# Shaping an antibody against ribosomal protein L29

A lone tryptophan stands out in a largely helical site otherwise made of aliphatic, polar and charged residues. The site belongs to ribosomal protein L29 from Bacillaceae, and the binder is an antibody Fv. All structures and binding effects here are predicted by a model, and none is an experimental result.

Target sequence: MNKSLILLDIQTLNNELSNNRKRSIKIIKRLQQEPTNLMLKRRLKKIKLDNENISKKQHELWKLYKEK

Starting binder: VH: EVQLVESGAEVKKPGASVKVSCKASGYTFTSYLIHWVRQAPGQRLEWMGWIVAGDGVTKYSQKFQDRVTITRDTSASTAYMELSSLRSEDTAIYYCARQPLLQPGEPSPNMGNVLDYWGQGTLVTVSS VL: QSALTQPASVSGSPGQSITISCTGTSSDTRLISFVSWFQQHPGKAPKLMLYDVDDRASGVSSRFSGSKSGNTASLTISGLQAEDEADYYCSSFGSNHEYVFGGGTKLTVL

Backbone model:
């Protein structure tokens, strides 16, 4: 139970969220030009689900950090 | 404006200890980590450790963990680095630098090596 | 030695583009995903130029850009100017839970 290790895990998840934001922006710009592209819509939906899972993990890690 | 102001230069003898201060202003001190990084003359930057200003949680470099202590005083918005058992190779400029630490539910900026503001550096000279 | 390897020096002429590399170890590929770049002029504190590989710090010229490929992150300076002459450091943290700086690269503008 090491609070510094919890912070490093949170930090890693923040970086994954940052990367996903960059990918999402690129996909959204392409969808403005290709609004019926189903592959891009699927990729964007998968990123949104991944972000929800990451945010849930972060919330749990912050809760654990504050309990200690 | 954000500032990190460090204490003045120090001259020490081998075996002594030094305590460098880093006073923060212009931002919410307790929402950040403070890192300590040193640089010997003509040498690379060397990370020593960090402290969470809000609750005092620390992480030390394995190289320094036996000799370094990082603390803070939230009422003074000040972080401190103390290095003991000084040797001549500890002669260096010692910097503090801040890193954001956002709470759950806030937009997370990229939290990787975002050391966006640095102190001016404190020269510590160790000589006999 | 540092887990982040940089060339000791690079040089270029005014107006040219130059690239400084930062290579992580093959055993910790996460190092390159978190890279920041710092500029340091003599006698001054380091200044953050880029973070998260390719994001520019506030007020940093668009002449500075970052990228990564494989296990190497790169800082590219286009339109090289005399004031770009400085030392440049990459940094990151890895699975060993320690922050690390590369050995630094001296940029000379000829």
């Amino acid at each position: 139970m090491n609070k510094s290790l919890i912070l490093l895990d949170i930090q890693t998840l923040n970086n994954e969220l940052s990367n996903n934001r960059k990918r999402s922006i690129k996909i959204i710009k392409r969808l403005q030009q290709e609004p019926t592209n189903l592959m891009l819509k699927r990729r964007l939906k998968k990123i949104k689900l991944d972000n929800e899972n990451i945010s849930k993990k972060q919330h749990e890690l912050w809760k654990l950090y504050k309990e200690k | 404006e954000v500032q990190l102001v460090e204490s003045g230069a120090e001259v020490k003898k081998p075996g002594a200890s030094v305590k460098v201060s880093c006073k923060a202003s212009g931002y919410t001190f307790t929402s950040y980590l403070i890192h300590w990084v040193r640089q010997a003359p003509g040498q690379r930057l060397e990370w020593m450790g960090w402290i969470v200003a809000g609750d005092g949680v620390t992480k030390y470099s394995q190289k320094f963990q036996d000799r370094v202590t990082i603390t803070r005083d939230t009422s003074a918005s000040t972080a401190y680095m103390e290095l003991s058992s000084l040797r001549s190779e500890d002669t260096a400029i010692y910097y503090c630098a801040r890193q954001p630490l956002l709470q759950p539910g806030e937009p997370s900026p990229n939290m990787g090596n975002v050391l966006d503001y640095w102190g001016q550096g404190t020269l510590v000279t160790v000589s006999s | 030695q540092s887990a982040l390897t940089q060339p000791a020096s690079v040089s270029g002429s005014p107006g040219q583009s130059i690239t400084i590399s930062c290579t992580g170890t093959s055993s910790d590929t996460r190092l390159i995903s978190f890279v920041s770049w710092f500029q340091q002029h003599p006698g001054k504190a380091p200044k953050l130029m880029l973070y998260d590989v390719d994001d520019r710090a506030s007020g940093v010229s668009s002449r500075f850009s970052g990228s990564k490929s494989g296990n190497t992150a790169s800082l590219t300076i286009s339109g090289l100017q005399a004031e770009d002459e400085a030392d440049y450091y990459c940094s990151s943290f890895g699975s060993n839970h320690e922050y690390v700086f590369g050995g630094g690269t001296k940029l000379t503008v000829l």

The prefixes H: and L: mark the binder's heavy and light chains, each numbered sequentially rather than by an antibody scheme. Unprefixed residues belong to the target. Each variant is built on, and compared with, the best design so far: the incumbent.

## Variant 1

Were the binder to carry H:p.Leu102Glu in CDR-H3 and L:p.Asp52Tyr in CDR-L2, how would it fare?

Prediction: Likely worse than the incumbent. L:Asp52 hydrogen-bonds to Ser18 and forms a salt bridge with Lys22. Tyrosine gives up both for packing against Asn15 and Ser18, keeping the backbone hydrogen bond to Lys22. H:Glu102, like the leucine, only grazes Trp62. Lost polar pairing or a charge beside an aromatic ring could be responsible.

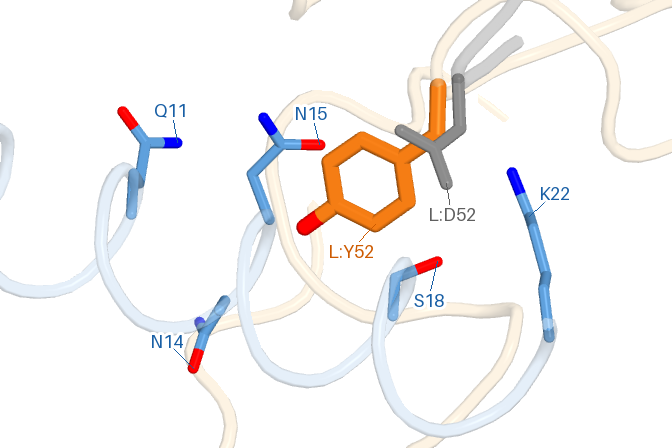
L:p.Asp52Tyr near Asn15, Ser18 and Lys22, with the old side chain gray, the new one orange and target residues blue. Here and below, any dashes link polar atoms that lie close in one sampled model; the text counts only contacts that most of the models share.

## Variant 2

Would L:p.His97Arg in CDR-L3 disrupt binding?

Prediction: No, binding looks undisturbed, and the incumbent stays. Arginine keeps the histidine's packing against Leu5 and Leu8 and adds a salt bridge to Asp9. The charges match, yet bring no clear gain here.

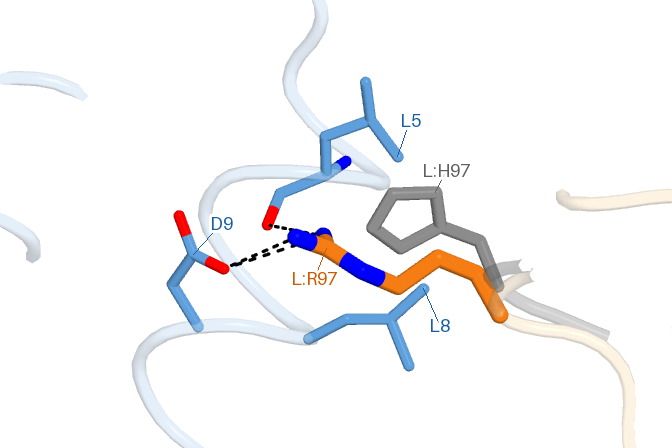
L:p.His97Arg with Leu5, Leu8 and Asp9.

## Variant 3

Can the CDR-H3 variant H:p.Ser108Gly out-bind the incumbent?

Prediction: No, it ties. Serine only brushes Asn14, and glycine makes no lasting contact, so there is probably little to lose. The salt bridge from L:Asp52 to Lys22 also disappears without evident cost.

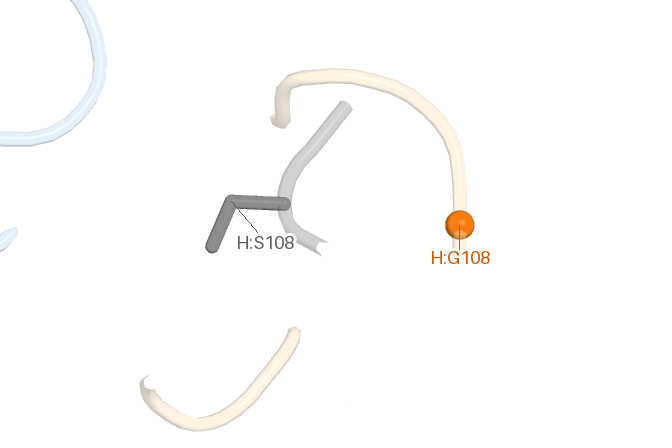
H:p.Ser108Gly, with the old binder overlaid on the new pose and no target residue close enough to draw.

## Variant 4

Does binding survive H:p.Met111Thr in CDR-H3 and L:p.Asp54Trp in CDR-L2 intact?

Prediction: No, it weakens. Methionine packs against Asn14, a contact the shorter threonine does not hold. L:Trp54 rests against Lys22 but cannot replace the aspartate's salt bridge. Either mutation could account for the decline.

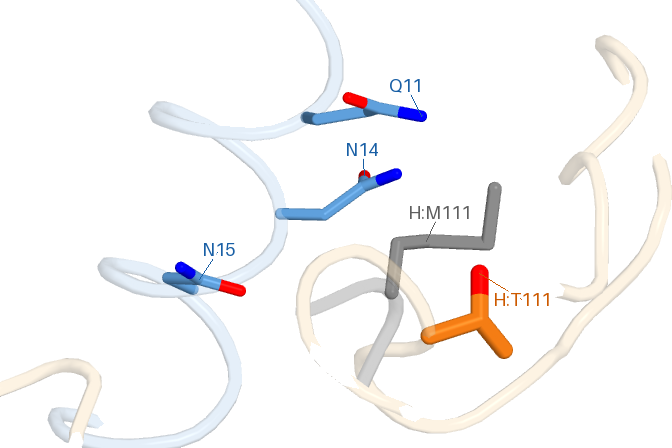
H:p.Met111Thr with Gln11, Asn14 and Asn15.

## Variant 5

With H:p.Leu102Phe in CDR-H3 and L:p.Phe93Leu in CDR-L3, how would the binder fare?

Prediction: Likely on par with the incumbent. H:Phe102 packs against Asn14 and Trp62, where leucine only skims the latter. L:Leu93 trades faint contacts with Gln11, Thr12 and Asn15 for packing on Leu8. Elsewhere, L:Asp55 gains a salt bridge to Arg21 while L:Asp52 loses its own to Lys22. The extra packing yields no net benefit.

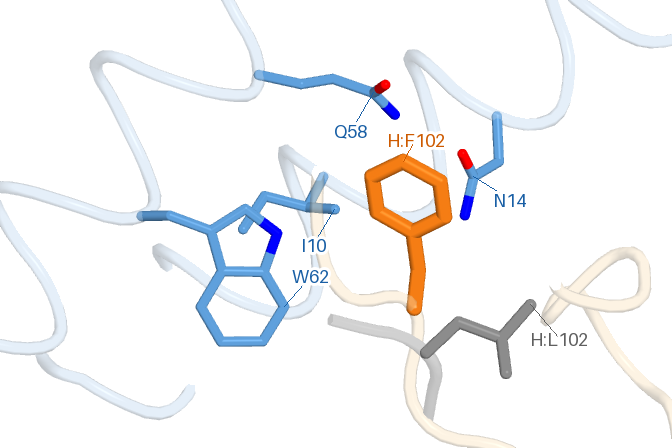
H:p.Leu102Phe with Ile10, Asn14, Gln58 and Trp62.

## Variant 6

Would H:p.Leu101Val in CDR-H3 and L:p.Phe34Ser in CDR-L1 disrupt binding?

Prediction: No, it looks much the same. The shorter valine loosens the leucine's hold on Leu7 and Trp62. L:Ser34 drops the phenylalanine's packing on Thr12 but stays against Asn15 and hydrogen-bonds to it, while L:Phe93 settles onto Leu8. These gains and losses may cancel.

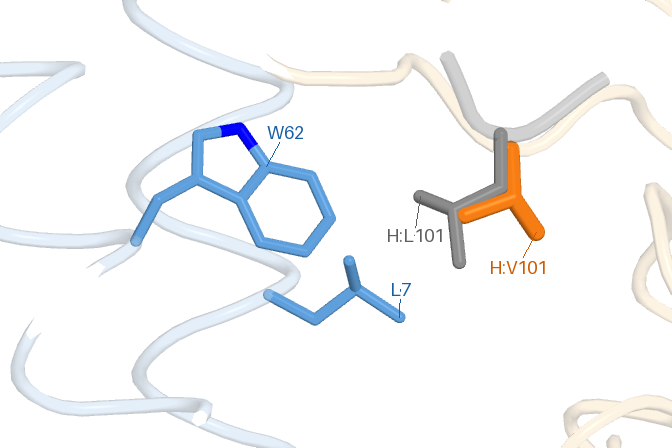
H:p.Leu101Val with Leu7 and Trp62.

## Variant 7

Can a variant with H:p.Pro104Glu in CDR-H3 and L:p.Phe34Pro in CDR-L1 out-bind the incumbent?

Prediction: Yes, it can, and both mutations carry forward. H:Glu104 keeps the proline's packing on Trp62, adding a hydrogen bond to His59 and a salt bridge to Lys66. L:Pro34 retains Asn15 but releases Thr12. H:Leu102 now packs on Ile10 and Gln11, and the H:Pro109 backbone bonds to Asn14, though H:Leu101 leaves Trp62. Glutamate plausibly suits its basic neighbors, but the credit belongs to the pair.

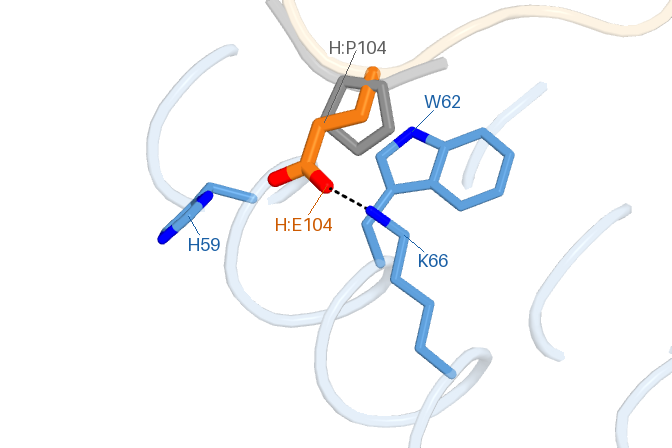
H:p.Pro104Glu with His59, Trp62 and Lys66.

## Variant 8

Does binding survive H:p.Leu102Trp in CDR-H3 and L:p.Asp55Lys in CDR-L2 intact?

Prediction: No, it weakens. L:Asp55 forms salt bridges with Arg21 and Lys22, whereas lysine puts a like charge beside Arg21. H:Trp102 keeps Ile10 but exchanges Gln11 and Asn14 for Gln58, His59 and Trp62, and CDR-H3 loses hydrogen bonds to Asn14, Asn15 and His59. Both repulsion and a loop disturbed by bulk are plausible causes.

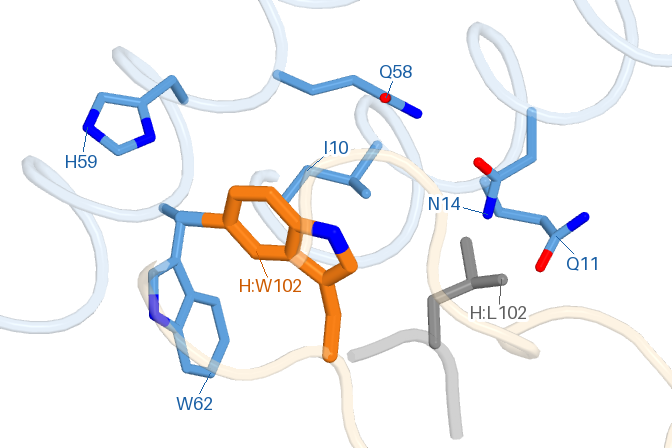
H:p.Leu102Trp with Ile10, Gln11, Asn14, Gln58, His59 and Trp62.

## Variant 9

Were CDR-H3 to carry H:p.Met111Pro and H:p.Gly112Lys, how would the binder fare?

Prediction: Likely better, so this variant becomes the incumbent. Beforehand, methionine grazes Asn14 and glycine has no stable contact. Proline and lysine both brush Gln11 and Asn15, and lysine also reaches Ser18.

Such light contacts explain little, but the pose moves. H:Leu33 meets Leu8, H:Val52 packs on Ser4, and H:Asp55 switches its hydrogen bond from Tyr65 to Ser4, while H:Trp50 leaves Ser4 and Leu7. Adding proline and removing glycine may stiffen the loop in a shape that favors this arrangement.

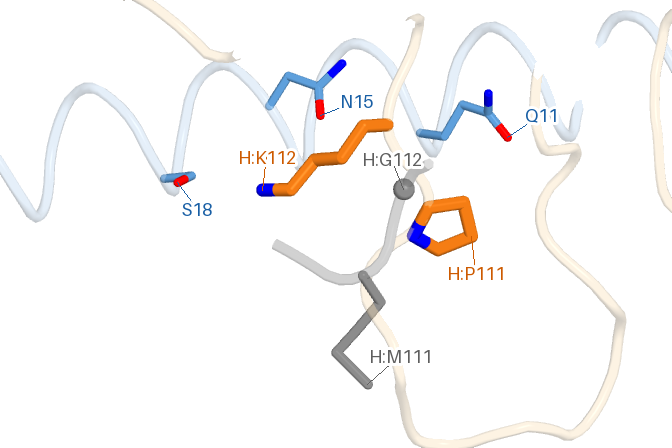
H:p.Met111Pro and H:p.Gly112Lys with Gln11, Asn15 and Ser18.

## Variant 10

Would H:p.Lys112Gly in CDR-H3 and L:p.His97Arg in CDR-L3 disrupt binding?

Prediction: Yes, binding suffers. Glycine loses the lysine's light contacts with Asn15 and Ser18. L:Arg97 keeps Leu5, adds Leu8 and replaces the histidine's hydrogen bond to Asp9 with a salt bridge. The pose slips back toward its earlier arrangement, with H:Trp50 on Ser4 and Leu7 and H:Asp55 on Tyr65. This hints that H:Lys112 supports the newer one.

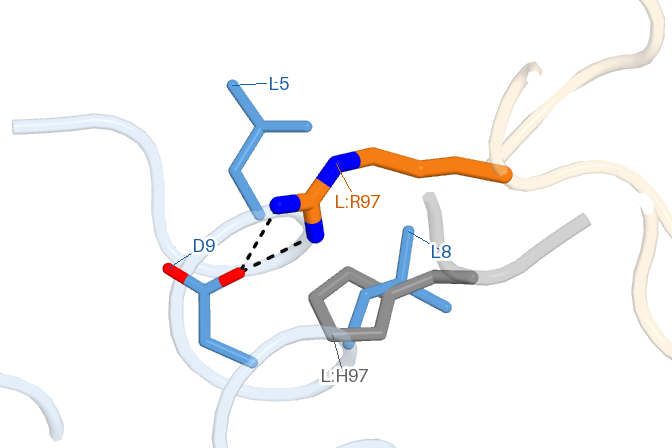
L:p.His97Arg with Leu5, Leu8 and Asp9, the old binder overlaid on the new pose.

## Variant 11

Can the CDR-L2 variant L:p.Asp54Leu out-bind the incumbent?

Prediction: No, it ties. Leucine replaces a salt bridge to Lys22 with packing against it, and L:Asp52 loses its backbone hydrogen bond to that residue. Lysine's long aliphatic stem can accept a nonpolar neighbor, and nearby aspartates may satisfy its charge. The same lost salt bridge may therefore not explain variant 4.

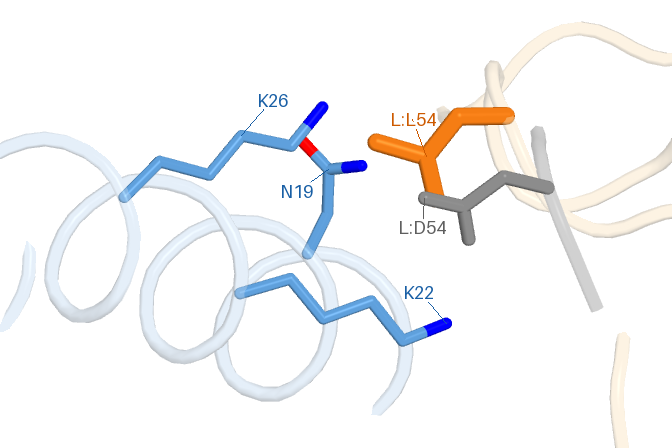
L:p.Asp54Leu with Asn19, Lys22 and Lys26.

## Variant 12

Does binding survive H:p.Gly56Asp in CDR-H2 and H:p.Pro100Glu in CDR-H3 intact?

Prediction: No, it weakens sharply. Neither residue at H:56 holds a target contact. H:Pro100 makes a backbone hydrogen bond to Gln11, which vanishes with glutamate, and the pose again slides toward its earlier arrangement. Glycine and proline both have unusual backbone preferences, so either replacement could reshape a loop.

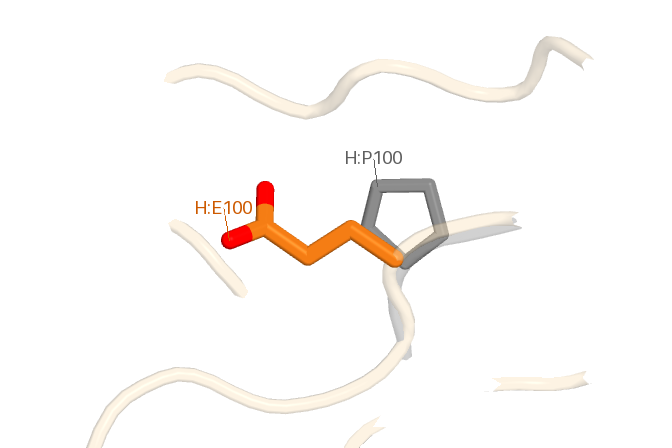
H:p.Pro100Glu, with the old binder overlaid on the new pose and no target residue near enough to show.

## Variant 13

With L:p.Ser33Leu in CDR-L1 and L:p.Asp55Glu in CDR-L2, how would the binder fare?

Prediction: Likely level with the incumbent, which stays. L:Leu33 packs on Asn19, where serine has no regular partner. L:Glu55 preserves the salt bridge to Lys22 and adds packing against it. Either acid appears to serve here, and the added contacts bring no clear advantage.

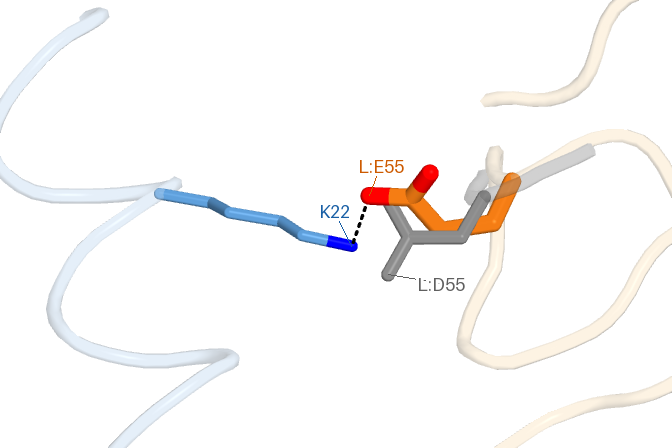
L:p.Asp55Glu with Lys22.

## Variant 14

Would H:p.Glu104Gly in CDR-H3 disrupt binding?

Prediction: Yes, severely. In the current pose, glutamate packs against Tyr65 and hydrogen-bonds to it, and glycine does neither. H:Leu102 also loses its packing on Leu7 and Ile10 and its backbone bond to Gln11, although H:Pro107 finds Trp62. This single mutation suggests that H:Glu104 helps hold the neighboring loop in place, a role that flexible glycine cannot fill.

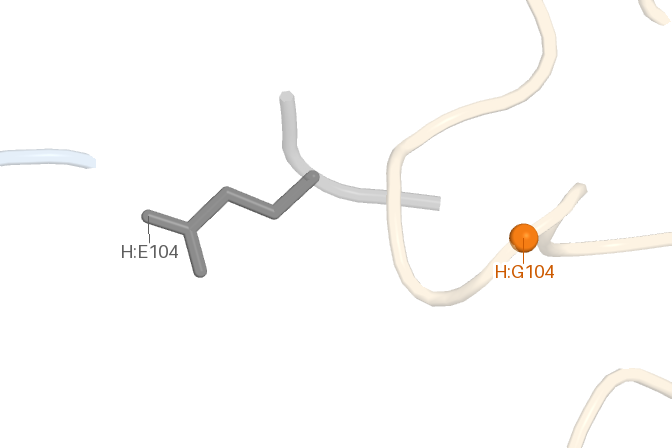
H:p.Glu104Gly, with the old binder overlaid on the new pose and no target residue within drawing range.

## Variant 15

Can the CDR-L3 variant L:p.His97Arg, on its own, out-bind the present incumbent?

Prediction: Yes, it can, and it carries forward. Arginine keeps the packing on Leu5 and turns the hydrogen bond to Asp9 into a salt bridge. H:Val57 gains contact with Asn2, while H:Leu33 eases off Leu8. The same salt bridge gives only a tie in variant 2, so its value seems to depend on the surrounding pose. The comparison also points to H:p.Lys112Gly as the liability in variant 10.

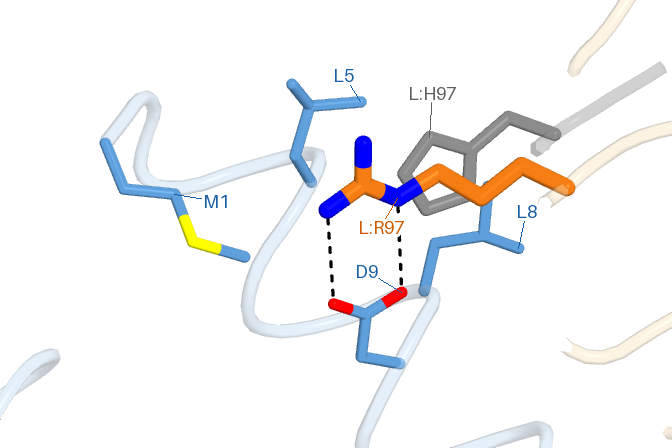
L:p.His97Arg with Met1, Leu5, Leu8 and Asp9.

## Variant 16

Does binding survive H:p.Leu33Ser in CDR-H1 intact?

Prediction: No, it falls steeply, and the variant cannot be placed reliably on the target. The leucine only skims Leu8, so its target contacts do not explain the size of the loss. It may support the neighboring loops in a way that small, polar serine cannot.

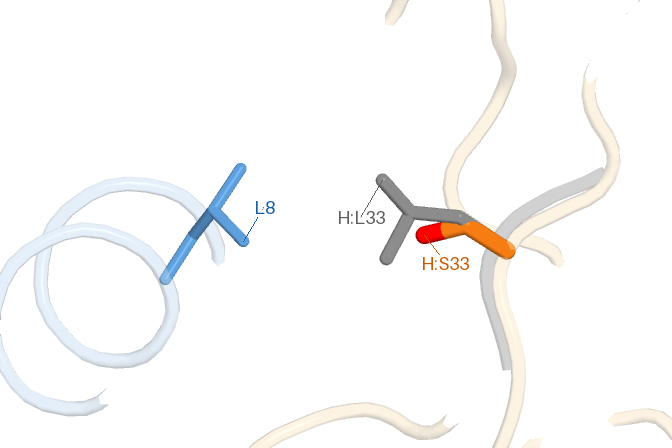
H:p.Leu33Ser with Leu8, the variant overlaid on the earlier design's pose.

## Variant 17

Were the binder to carry H:p.Asp55His in CDR-H2 and H:p.Pro100Leu in CDR-H3, how would it fare?

Prediction: Likely worse than the incumbent. Histidine reduces the aspartate's hydrogen bond with Ser4 to a glancing contact, and H:Val57 leaves Asn2. H:Leu100 keeps the backbone bond to Gln11, so that bond does not require proline. The lost hydrogen bond or a less constrained CDR-H3 may be responsible.

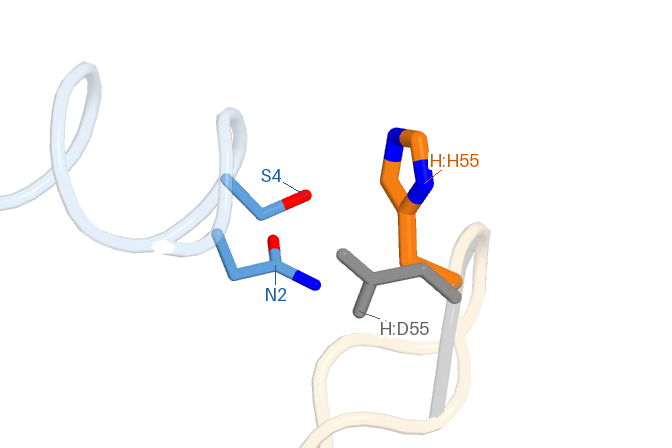
H:p.Asp55His with Asn2 and Ser4.

## What the target wants

Variant 15 is the overall best and is predicted to bind far better than the start, with a confidently modelled interface. It carries H:p.Pro104Glu, H:p.Met111Pro, H:p.Gly112Lys, L:p.Phe34Pro and L:p.His97Arg.

Final binder: VH: EVQLVESGAEVKKPGASVKVSCKASGYTFTSYLIHWVRQAPGQRLEWMGWIVAGDGVTKYSQKFQDRVTITRDTSASTAYMELSSLRSEDTAIYYCARQPLLQEGEPSPNPKNVLDYWGQGTLVTVSS VL: QSALTQPASVSGSPGQSITISCTGTSSDTRLISPVSWFQQHPGKAPKLMLYDVDDRASGVSSRFSGSKSGNTASLTISGLQAEDEADYYCSSFGSNREYVFGGGTKLTVL

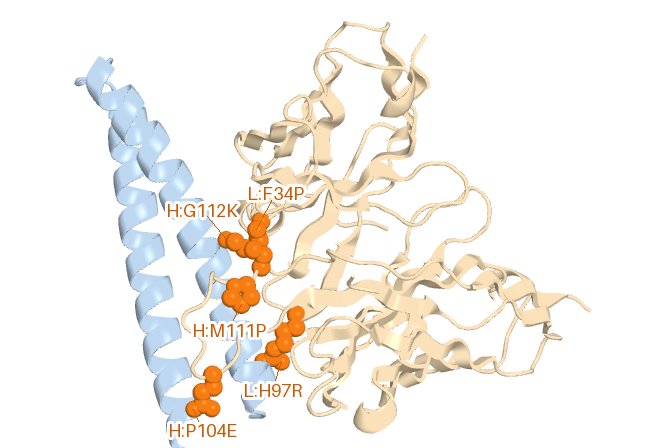
The final complex, with the target pale blue, the binder pale orange and side chains that differ from the start as orange spheres.

The predictions favor nonpolar side chains against Leu7, Leu8, Ile10 and Trp62, supplied by H:Trp50, H:Leu101, H:Leu102 and L:Phe93. Along the polar stretch from Gln11 to Ser18, they favor a well-shaped CDR-H3, with backbone hydrogen bonds from H:Pro100, H:Leu102 and H:Pro111 and further bonds from H:Asn110, H:Lys112 and H:Asn113. Compact L:Pro34 suffices against Asn15.

Around this core, the favored design places hydrogen-bonding acids at H:104 for Tyr65 and H:55 for Ser4. It sets L:Arg97 against Asp9, L:Arg30 against Glu16 and Asp50, and an acidic CDR-L2 against Lys22, although L:54 tolerates leucine.

The clearest things to avoid are glycine at H:104 and serine at H:33, followed by glycine at H:112. Paired mutations also caution, less decisively, against a positive charge at L:55, tyrosine at L:52, glutamate or tryptophan at H:102, and replacing H:Pro100. Extra contacts alone often bring no predicted gain, while residues that seem to hold the loops in shape can matter even when they scarcely reach the target.